# Fitting a minibinder to an acidic helical surface of MJ0125

How does a small protein cover hydrophobic side chains that lie among charged ones? This site on the putative RNase MJ0125 from Methanocaldococcus jannaschii mixes leucine, methionine and isoleucine with many glutamates. Burying nonpolar surface is favorable, but taking water away from a charge is costly unless a suitable partner replaces it.

The target sequence is MPKRDIKAFLYDILSYMDDIINFTKDMDYEEFINNKAIKYAVIRCLEVIGEAVKKIPKDIREKYPHIPFKELAGMRDKLIHQYFGVDYLTVWETAKYEIPEIKKEFEKIIKDLEEK

The starting binder, 72 residues long, is MTEQEGIREMRRNAQKIKDPEAKTRVSHAVFGQKFTDDEETKKKIRKNLRKLAKKMSGKDAEHIRKAVKAVQ

Predicted complex (target, then binder):
């Protein structure tokens, strides 16, 4: 996969992470759980991120073993239960506290590709 | 204590870490504990955090050790 195609793809992943950060900015959990539009938007962004991560080439993923690619790819199935519904507290904590840290690592990938 | 409560305690300790690289690594470990199915991977995550704690000092090392203990 050419570097330009990978960079555009990674920028798309970053854009969804930025959307999550913006959607949860200046918000607490009580506000989040009571806002259907924001809840559904955050869940959708997490789903799209998980699908997009599956398409990152294996040789790229192996260069960044500290990034949780497998867990990102699988997180939707852990958050959404057919019989028990959505674990909104875990969705909130993932979006608010972990996505910003994971985004920093994706920014490093893009920076590495641009400087090299 | 439930696994979920342990993971939340792990996250609370991660948020108290001042060294940015250590905070990122522990935050990724919280994410891994939440979303991996594999107990061997969870053990490896905890082992890697214990190694990180040994390289750190002061309050940051303490918070890393508490994060690991919360999910043992």
């Amino acid at each position: 996969m050419p570097k330009r195609d990978i960079k555009a793809f990674l920028y798309d992943i970053l854009s969804y992470m930025d959307d999550i950060i913006n959607f949860t900015k200046d918000m607490d959990y009580e506000e989040f759980i009571n806002n259907k539009a924001i809840k559904y938007a955050v869940i959708r962004c997490l789903e799209v991120i998980g699908e997009a991560v599956k398409k990152i080439p294996k040789d790229i993923r192996e260069k960044y073993p500290h990034i949780p690619f497998k867990e990102l790819a699988g997180m939707r199935d852990k958050l959404i239960h057919q019989y028990f519904g959505v674990d909104y507290l875990t969705v909130w904590e993932t979006a608010k506290y972990e996505i910003p840290e994971i985004k920093k690592e994706f920014e490093k990938i893009i920076k590495d590709l641009e400087e090299k | 204590m439930t696994e979920q409560e342990g993971i939340r305690e792990m996250r609370r300790n991660a948020q108290k870490i001042k060294d940015p690289e250590a905070k990122t690594r522990v935050s990724h470990a919280v994410f891994g504990q939440k979303f991996t199915d594999d107990e061997e991977t969870k053990k490896k995550i905890r082992k890697n955090l214990r190694k990180l704690a040994k390289k750190m000092s002061g309050k940051d090392a303490e918070h890393i050790r508490k994060a690991v203990k919360a999910v043992q």

All structures here are predictions, and every verdict on binding is computed from them rather than measured. Each mutant is compared with the parent sequence, meaning the best design up to that point.

## The contact helices and the adjoining loop

What does V30R/D37W do to the starting binder? Predicted affinity falls sharply. In the parent, binder Val30 grazes target Glu98, and binder Asp37, in the loop after helix 2, forms a salt bridge with target Lys78. The mutant has no reliable placement on the target. The lost charge pair or the added bulk could be responsible.

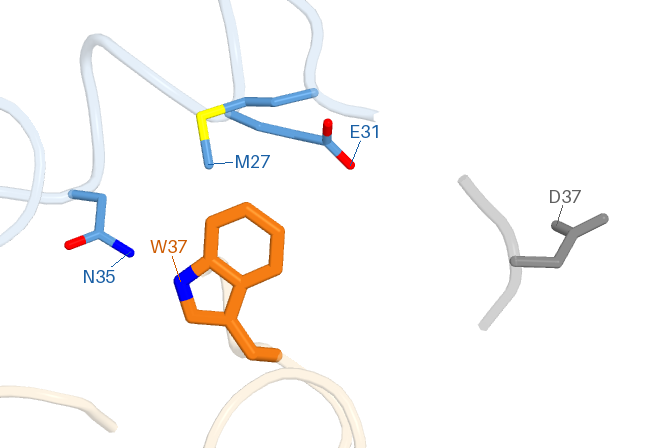
D37W is shown near target Met27, Glu31 and Asn35, with the old binder laid onto the new pose, the old side chain gray, the new one orange and target residues blue. Dashes in these pictures mark polar contacts in a single prediction; the discussion ignores those that don't recur across predictions.

How does T24D/F31Y fare? The modelled interaction gets much weaker, and the binder's position becomes uncertain. In the parent, binder Thr24 hydrogen-bonds to target Glu101, while binder Phe31 nestles among target Pro68, Glu71, Leu72, Met75, Thr94, Glu98 and Ile102. Aspartate may repel Glu101, and a hydroxyl may fit poorly in the ring's pocket, but these effects are not separated.

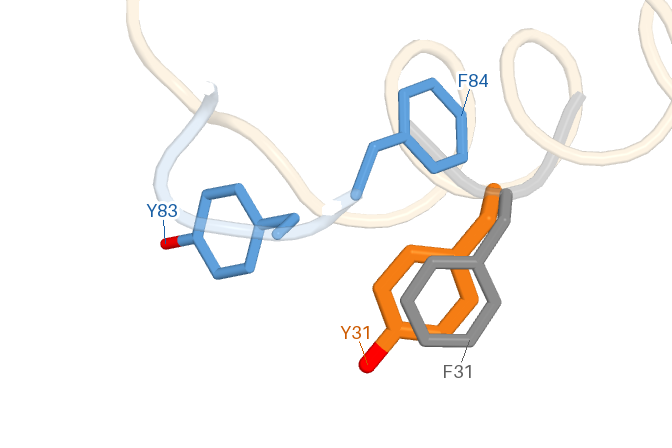
F31Y appears with target Tyr83 and Phe84, the old binder overlaid on the new pose.

What follows from R8V/Q15A in helix 1? This mutant is predicted to bind far more weakly, with no trustworthy bound arrangement. Binder Arg8 originally lies against target Leu89 and pairs with target Glu93, and binder Gln15 rests on target Tyr97. The short, uncharged replacements probably cannot keep those contacts.

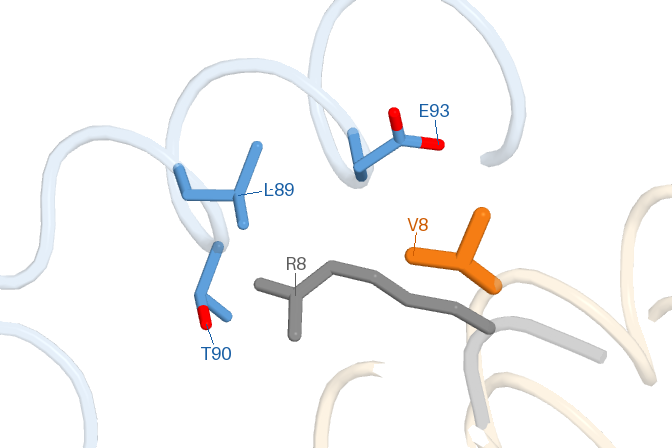
R8V is shown beside target Leu89, Thr90 and Glu93.

## Around target Glu98 and Ile102

What happens with K34Q in helix 2? Predicted affinity rises greatly, and this mutant becomes the parent sequence. Binder Lys34 touches target Thr90, hydrogen-bonds to Thr94 and forms a salt bridge with Glu98, whereas Gln34 keeps only the Thr90 contact. However, binder Arg11 now pairs with target Glu98, and binder His28 gains a hydrogen bond to the backbone of target Glu101. Plausibly, removing the lysine avoids partly burying a charge and frees Glu98 for a better placed partner.

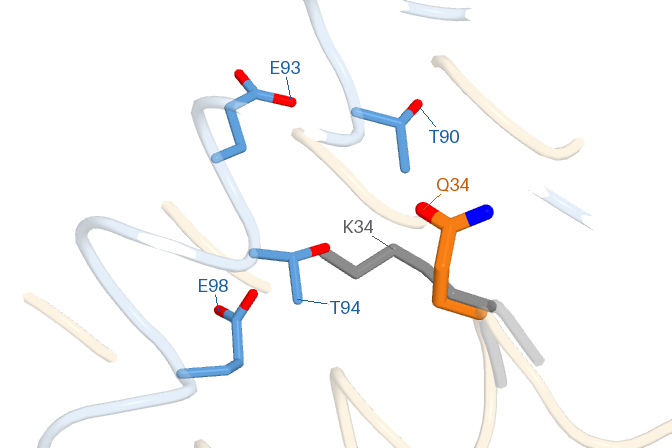
K34Q is shown with target Thr90, Glu93, Thr94 and Glu98.

How does the new parent respond to R11Q/H28L? The modelled interface deteriorates severely, leaving no dependable pose. Binder Arg11 in the parent bridges target Glu93 and Glu98 and lies against Tyr97. Binder His28 adds packing on target Glu101, Ile102 and Glu105 to its backbone hydrogen bond. Glutamine cannot form the salt bridges, nor leucine the hydrogen bond, so either loss could contribute.

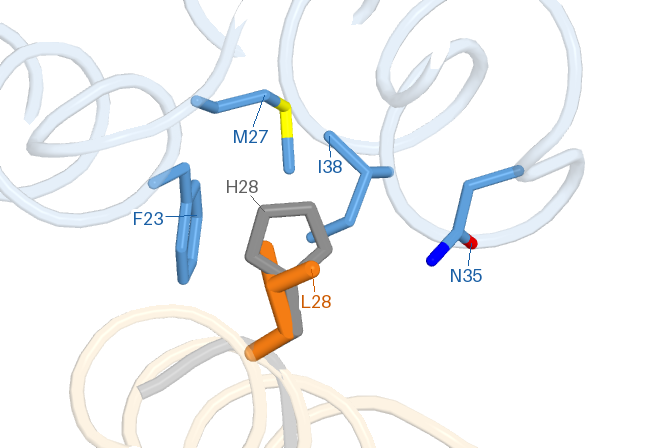
H28L appears with target Phe23, Met27, Asn35 and Ile38, the old binder overlaid on the new pose.

What about H28L/F31Y? Predicted affinity is again far lower, and the model cannot place the binder with confidence. The replacements alter both the binder histidine beside target Glu101 and the binder ring beside target Leu72 and Met75. Both mutants carrying Tyr31 lose their pose, which casts suspicion on the hydroxyl without isolating it.

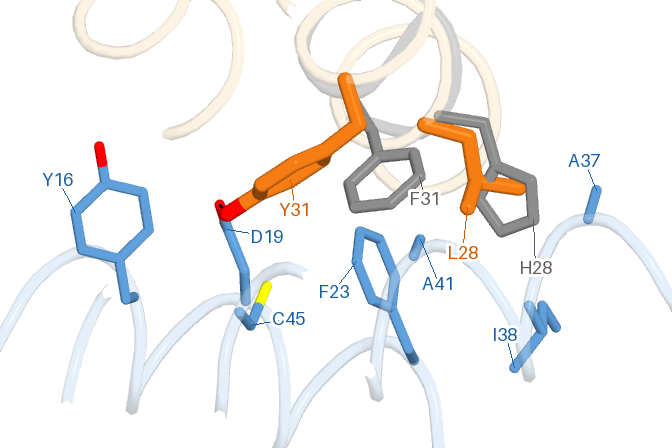
H28L/F31Y appears with target Tyr16, Asp19, Phe23 and Ile38, the old binder overlaid on the new pose.

## The target's Met75 patch and acidic rim

What is the effect of R8Q/F35M? The modelled interaction gets much weaker. Binder Met35 reaches the same target residues as Phe35: Glu71, Met75, Lys78, Leu79 and Thr94. Binder Gln8 still touches target Leu89, but target Glu93 loses its salt bridges to binder positions 8 and 11, and binder His28 loses its backbone hydrogen bond. Lost charge pairing is a likely cost, and flexible methionine may also fill the patch less well than a ring.

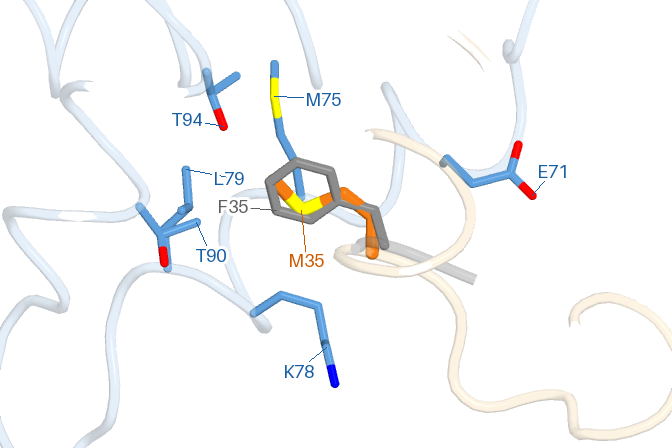
F35M is shown among target Glu71, Met75, Lys78, Leu79 and Thr94.

Where does R8Q/F35Y leave the design? It is predicted to bind more weakly than the parent sequence. Binder Tyr35 keeps the ring's packing and adds a hydrogen bond to target Thr94. Binder Gln8 touches target Glu93 without a salt bridge, and binder Thr36 leaves target Glu71. The losses apparently outweigh the new bond.

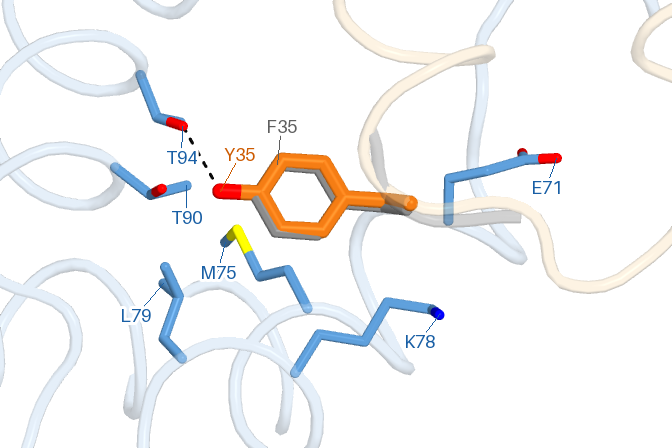
F35Y is shown among target Met75, Lys78, Leu79 and Thr94.

How does R8Y/Q15A compare? Predicted affinity falls. Binder Tyr8 only brushes target Glu93, and binder Ala15 gives up target Tyr97. Binder Arg12 takes over pairing with Glu93, and binder Ser27 bonds to the backbone of Tyr97, while binder His28 loses its backbone bond. The rearrangement seems to compensate only in part.

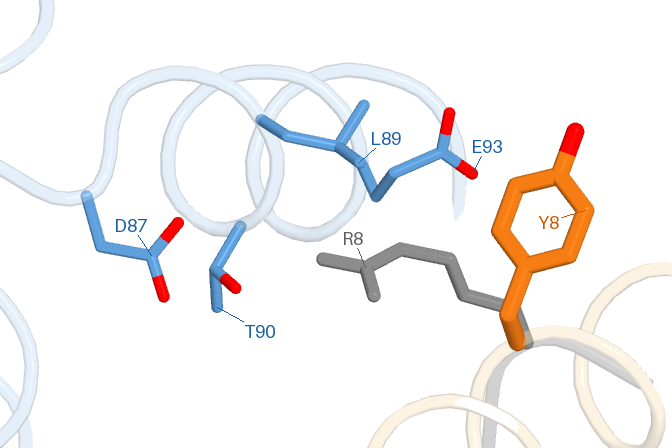
R8Y is shown near target Asp87, Leu89, Thr90 and Glu93.

What comes of T24S/Q34V? The modelled interface deteriorates. Binder Ser24 loses threonine's hydrogen bond to target Glu101, and binder Val34 only skims target Lys78 and Thr90. Binder Arg8 and His28 also shed contacts. Threonine's methyl group may help orient its hydroxyl, although the valine could share the blame.

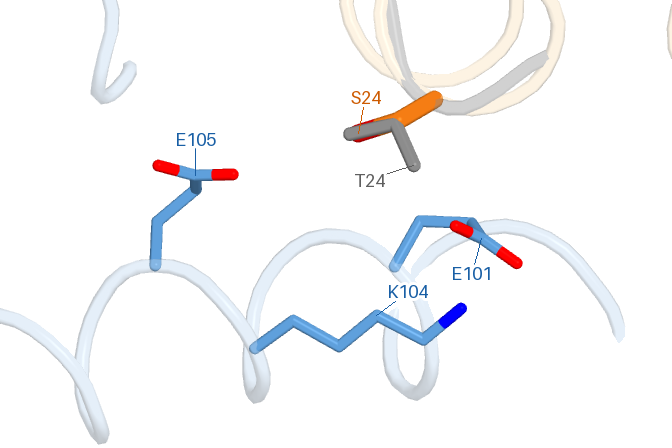
T24S is shown with target Glu101, Lys104 and Glu105.

What does F35Y do alone? The modelled interaction gets stronger, and the replacement joins K34Q in the parent sequence. Binder Tyr35 retains the packing around target Met75 and Leu79 while hydrogen-bonding to target Thr94, which seems to suit a hydrophobic patch with a polar edge. This mutant differs from R8Q/F35Y only at position 8, so the earlier decline traces to losing binder Arg8.

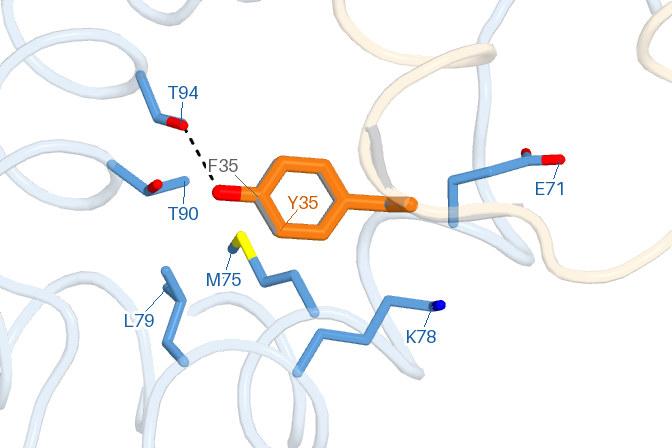
F35Y is shown with target Glu71, Met75, Leu79 and Thr94.

## Binder position 28 and the loop

How does H28K/D37Q change matters? Predicted affinity is higher, and both replacements are carried forward. Binder Lys28 keeps the hydrogen bond that histidine makes in this parent to the backbone of target His66. It gives up target Glu101 and Ile102 but gains a salt bridge with Glu105. Binder Gln37 loses the salt bridge to target Lys78. The new charge pair may outweigh the lost one, though neither replacement is tested alone.

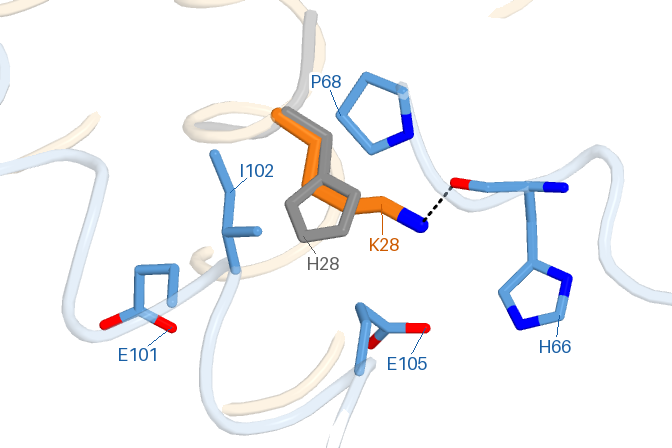
H28K is shown among target His66, Glu101, Ile102 and Glu105.

What does K28L then do? Predicted affinity falls steeply. Binder Leu28 lies against target His66, Pro68, Ile102 and Glu105, but has neither lysine's hydrogen bond nor its salt bridge. Binder Val30 also slips off target Glu98. A new hydrogen bond from binder Gln4 to target Asp87 apparently cannot cover these losses.

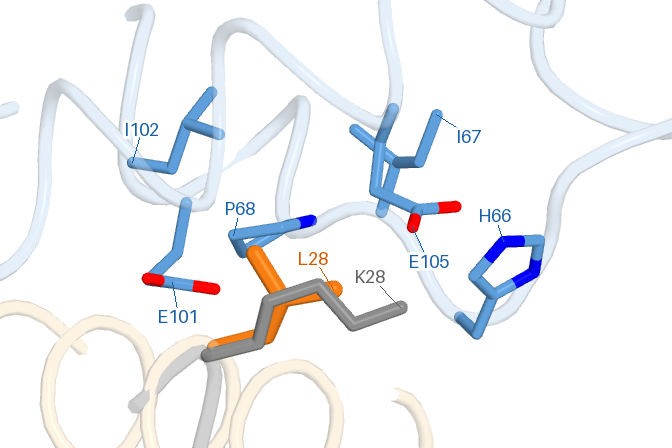
K28L is shown among target His66, Pro68, Ile102 and Glu105.

And K28L/Q37D, from the same parent? This mutant is predicted to bind more tightly and becomes the parent sequence. Binder Leu28 trades lysine's polar contacts for packing against target Pro68, Glu101 and Ile102, while binder Asp37 restores the salt bridge with target Lys78. Only position 37 distinguishes it from the previous mutant, so aspartate earns the credit for that difference. Perhaps helix 2 needs a salt bridge from either position 28 or the loop beyond it.

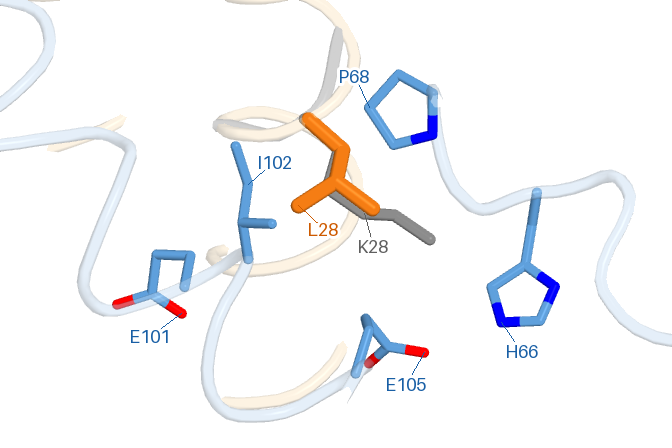
K28L is shown with target Pro68, Glu101 and Ile102.

What is the result of L28A? Predicted affinity is essentially unchanged, and the parent keeps leucine. Binder Ala28 scarcely reaches target His66, Pro68 and Ile102. Meanwhile, binder Lys23 meets target Glu101, binder Arg25 meets target His66, and binder Asp38 pairs with target Lys70. Either these gains offset the lost packing or leucine contributes little.

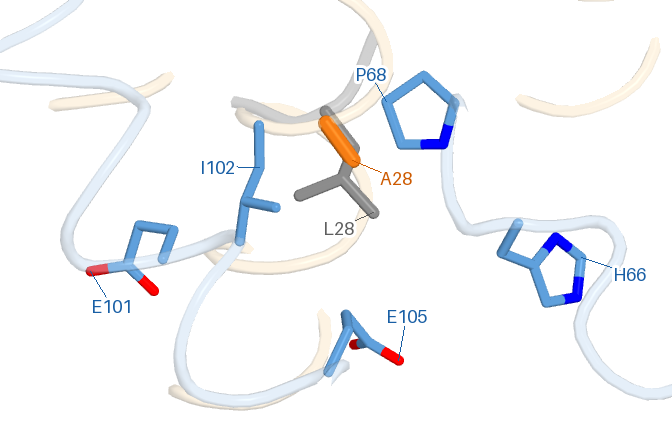
L28A is shown near target His66, Pro68 and Ile102.

## The flanks of the site

How does T24Y fare? The modelled interaction gets weaker. Binder Tyr24 contacts target Glu101 and Glu105, with its hydrogen bond going to Glu105 instead of Glu101. Binder Leu28 loses target Pro68 and Glu101, and binder Thr36 loses its hydrogen bond to target Glu71. The large ring may nudge the helix out of place.

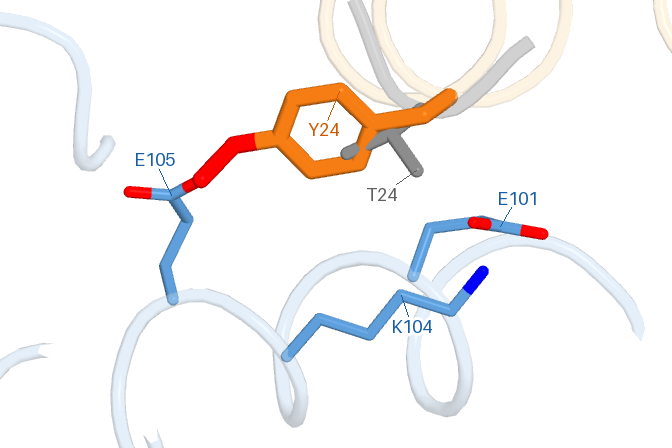
T24Y is shown beside target Glu101, Lys104 and Glu105.

What happens on reverting with Y35F? The modelled interface is about as good as before, and tyrosine stays. Binder Phe35 keeps the same packing partners but lacks the hydrogen bond to target Thr94, and binder Glu21 comes near the like charge of target Glu105. The contacts do not explain why the hydroxyl helps in the earlier parent and matters little here.

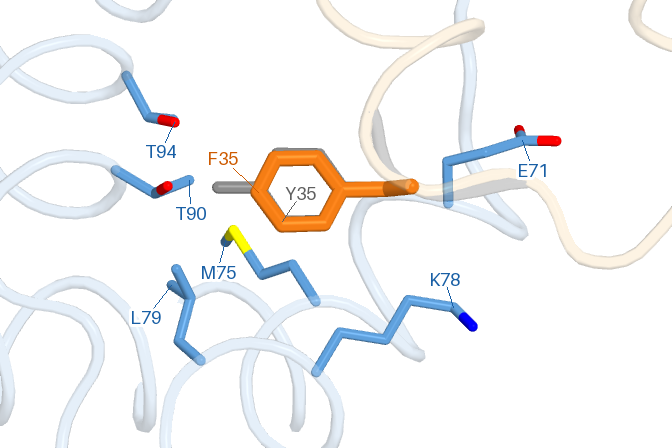
Y35F is shown among target Met75, Lys78, Leu79 and Thr94.

What does Q4Y/Q34L bring? Predicted affinity holds roughly steady, so neither replacement is kept. Binder Tyr4, like glutamine, is at the fringe of target Thr90 and Glu93, and binder Leu34 preserves the contact with Thr90. Contacts gained by binder Thr24 and Arg25 may balance those lost by binder Arg8, Arg11 and Thr36.

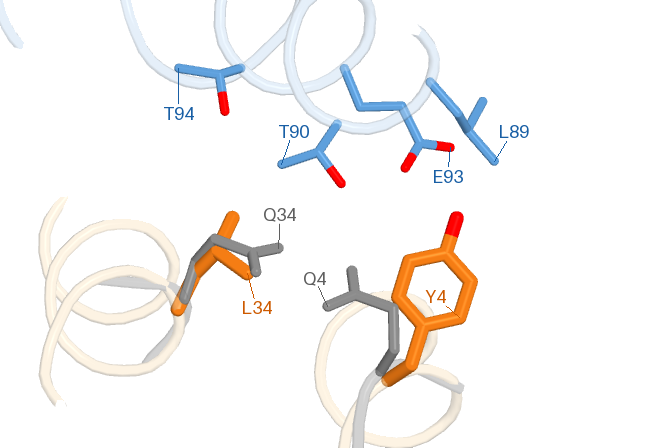
Q4Y/Q34L is shown with target Leu89, Thr90, Glu93 and Thr94.

How does Q34V/N48D compare? Predicted affinity hardly moves, and the parent sequence stands. Binder Val34 loosens glutamine's contact with target Thr90, while binder position 48, in helix 3, has no lasting target contact in either form. Tolerance of valine here suggests that serine is the costlier half of T24S/Q34V, although the backgrounds differ.

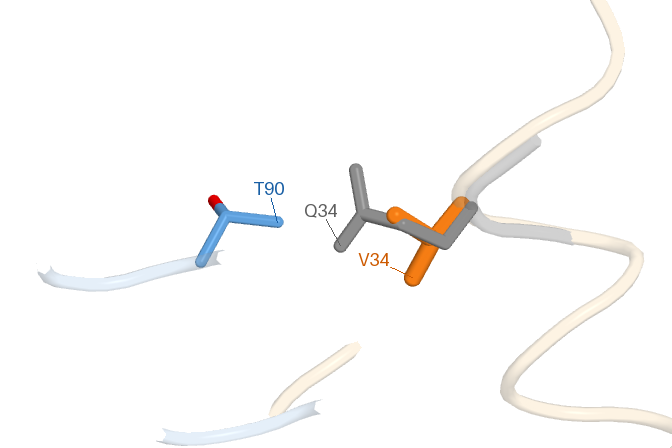
Q34V is shown beside target Thr90.

## The whole interface

The best design carries H28L/K34Q/F35Y. Its interface is modelled with confidence, and its predicted affinity is far higher than that of the starting binder.

Its sequence is MTEQEGIREMRRNAQKIKDPEAKTRVSLAVFGQQYTDDEETKKKIRKNLRKLAKKMSGKDAEHIRKAVKAVQ

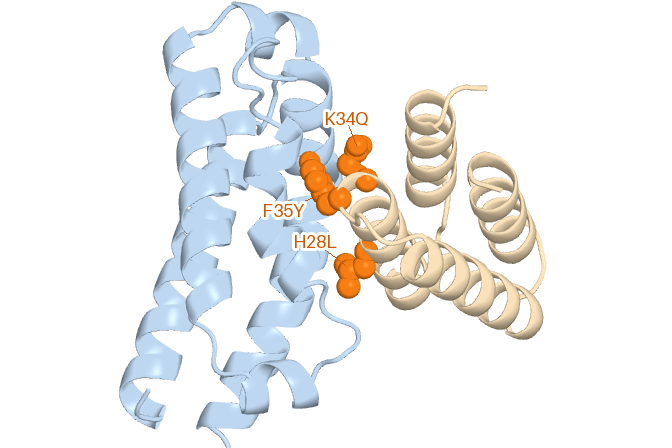
The final complex shows the target in pale blue and the binder in pale orange, with the H28L/K34Q/F35Y side chains as orange spheres.

The predictions favor an aromatic center on binder helix 2. Phe31 fills the target pocket around Leu72, Met75 and Ile102, and tyrosine or phenylalanine at position 35 covers target Met75 and Leu79. Around this center they favor complementary charges: binder Arg8 and Arg11 facing target Glu93 and Glu98, and binder Asp37 facing target Lys78, especially when position 28 is leucine. Position 28 itself accepts lysine, leucine or alanine in a suitable background. Position 34 does best uncharged, with glutamine the best supported choice, and threonine at position 24 supplies a compact hydrogen-bond donor for target Glu101.

The predictions disfavor lysine at binder position 34, tyrosine at 24, loss of Arg8, and Leu28 combined with Gln37. On the less direct evidence of paired replacements, they also discourage tyrosine at 31, methionine at 35, serine or aspartate at 24, bulky residues at 30 and 37, and removal of Arg11 or Gln15.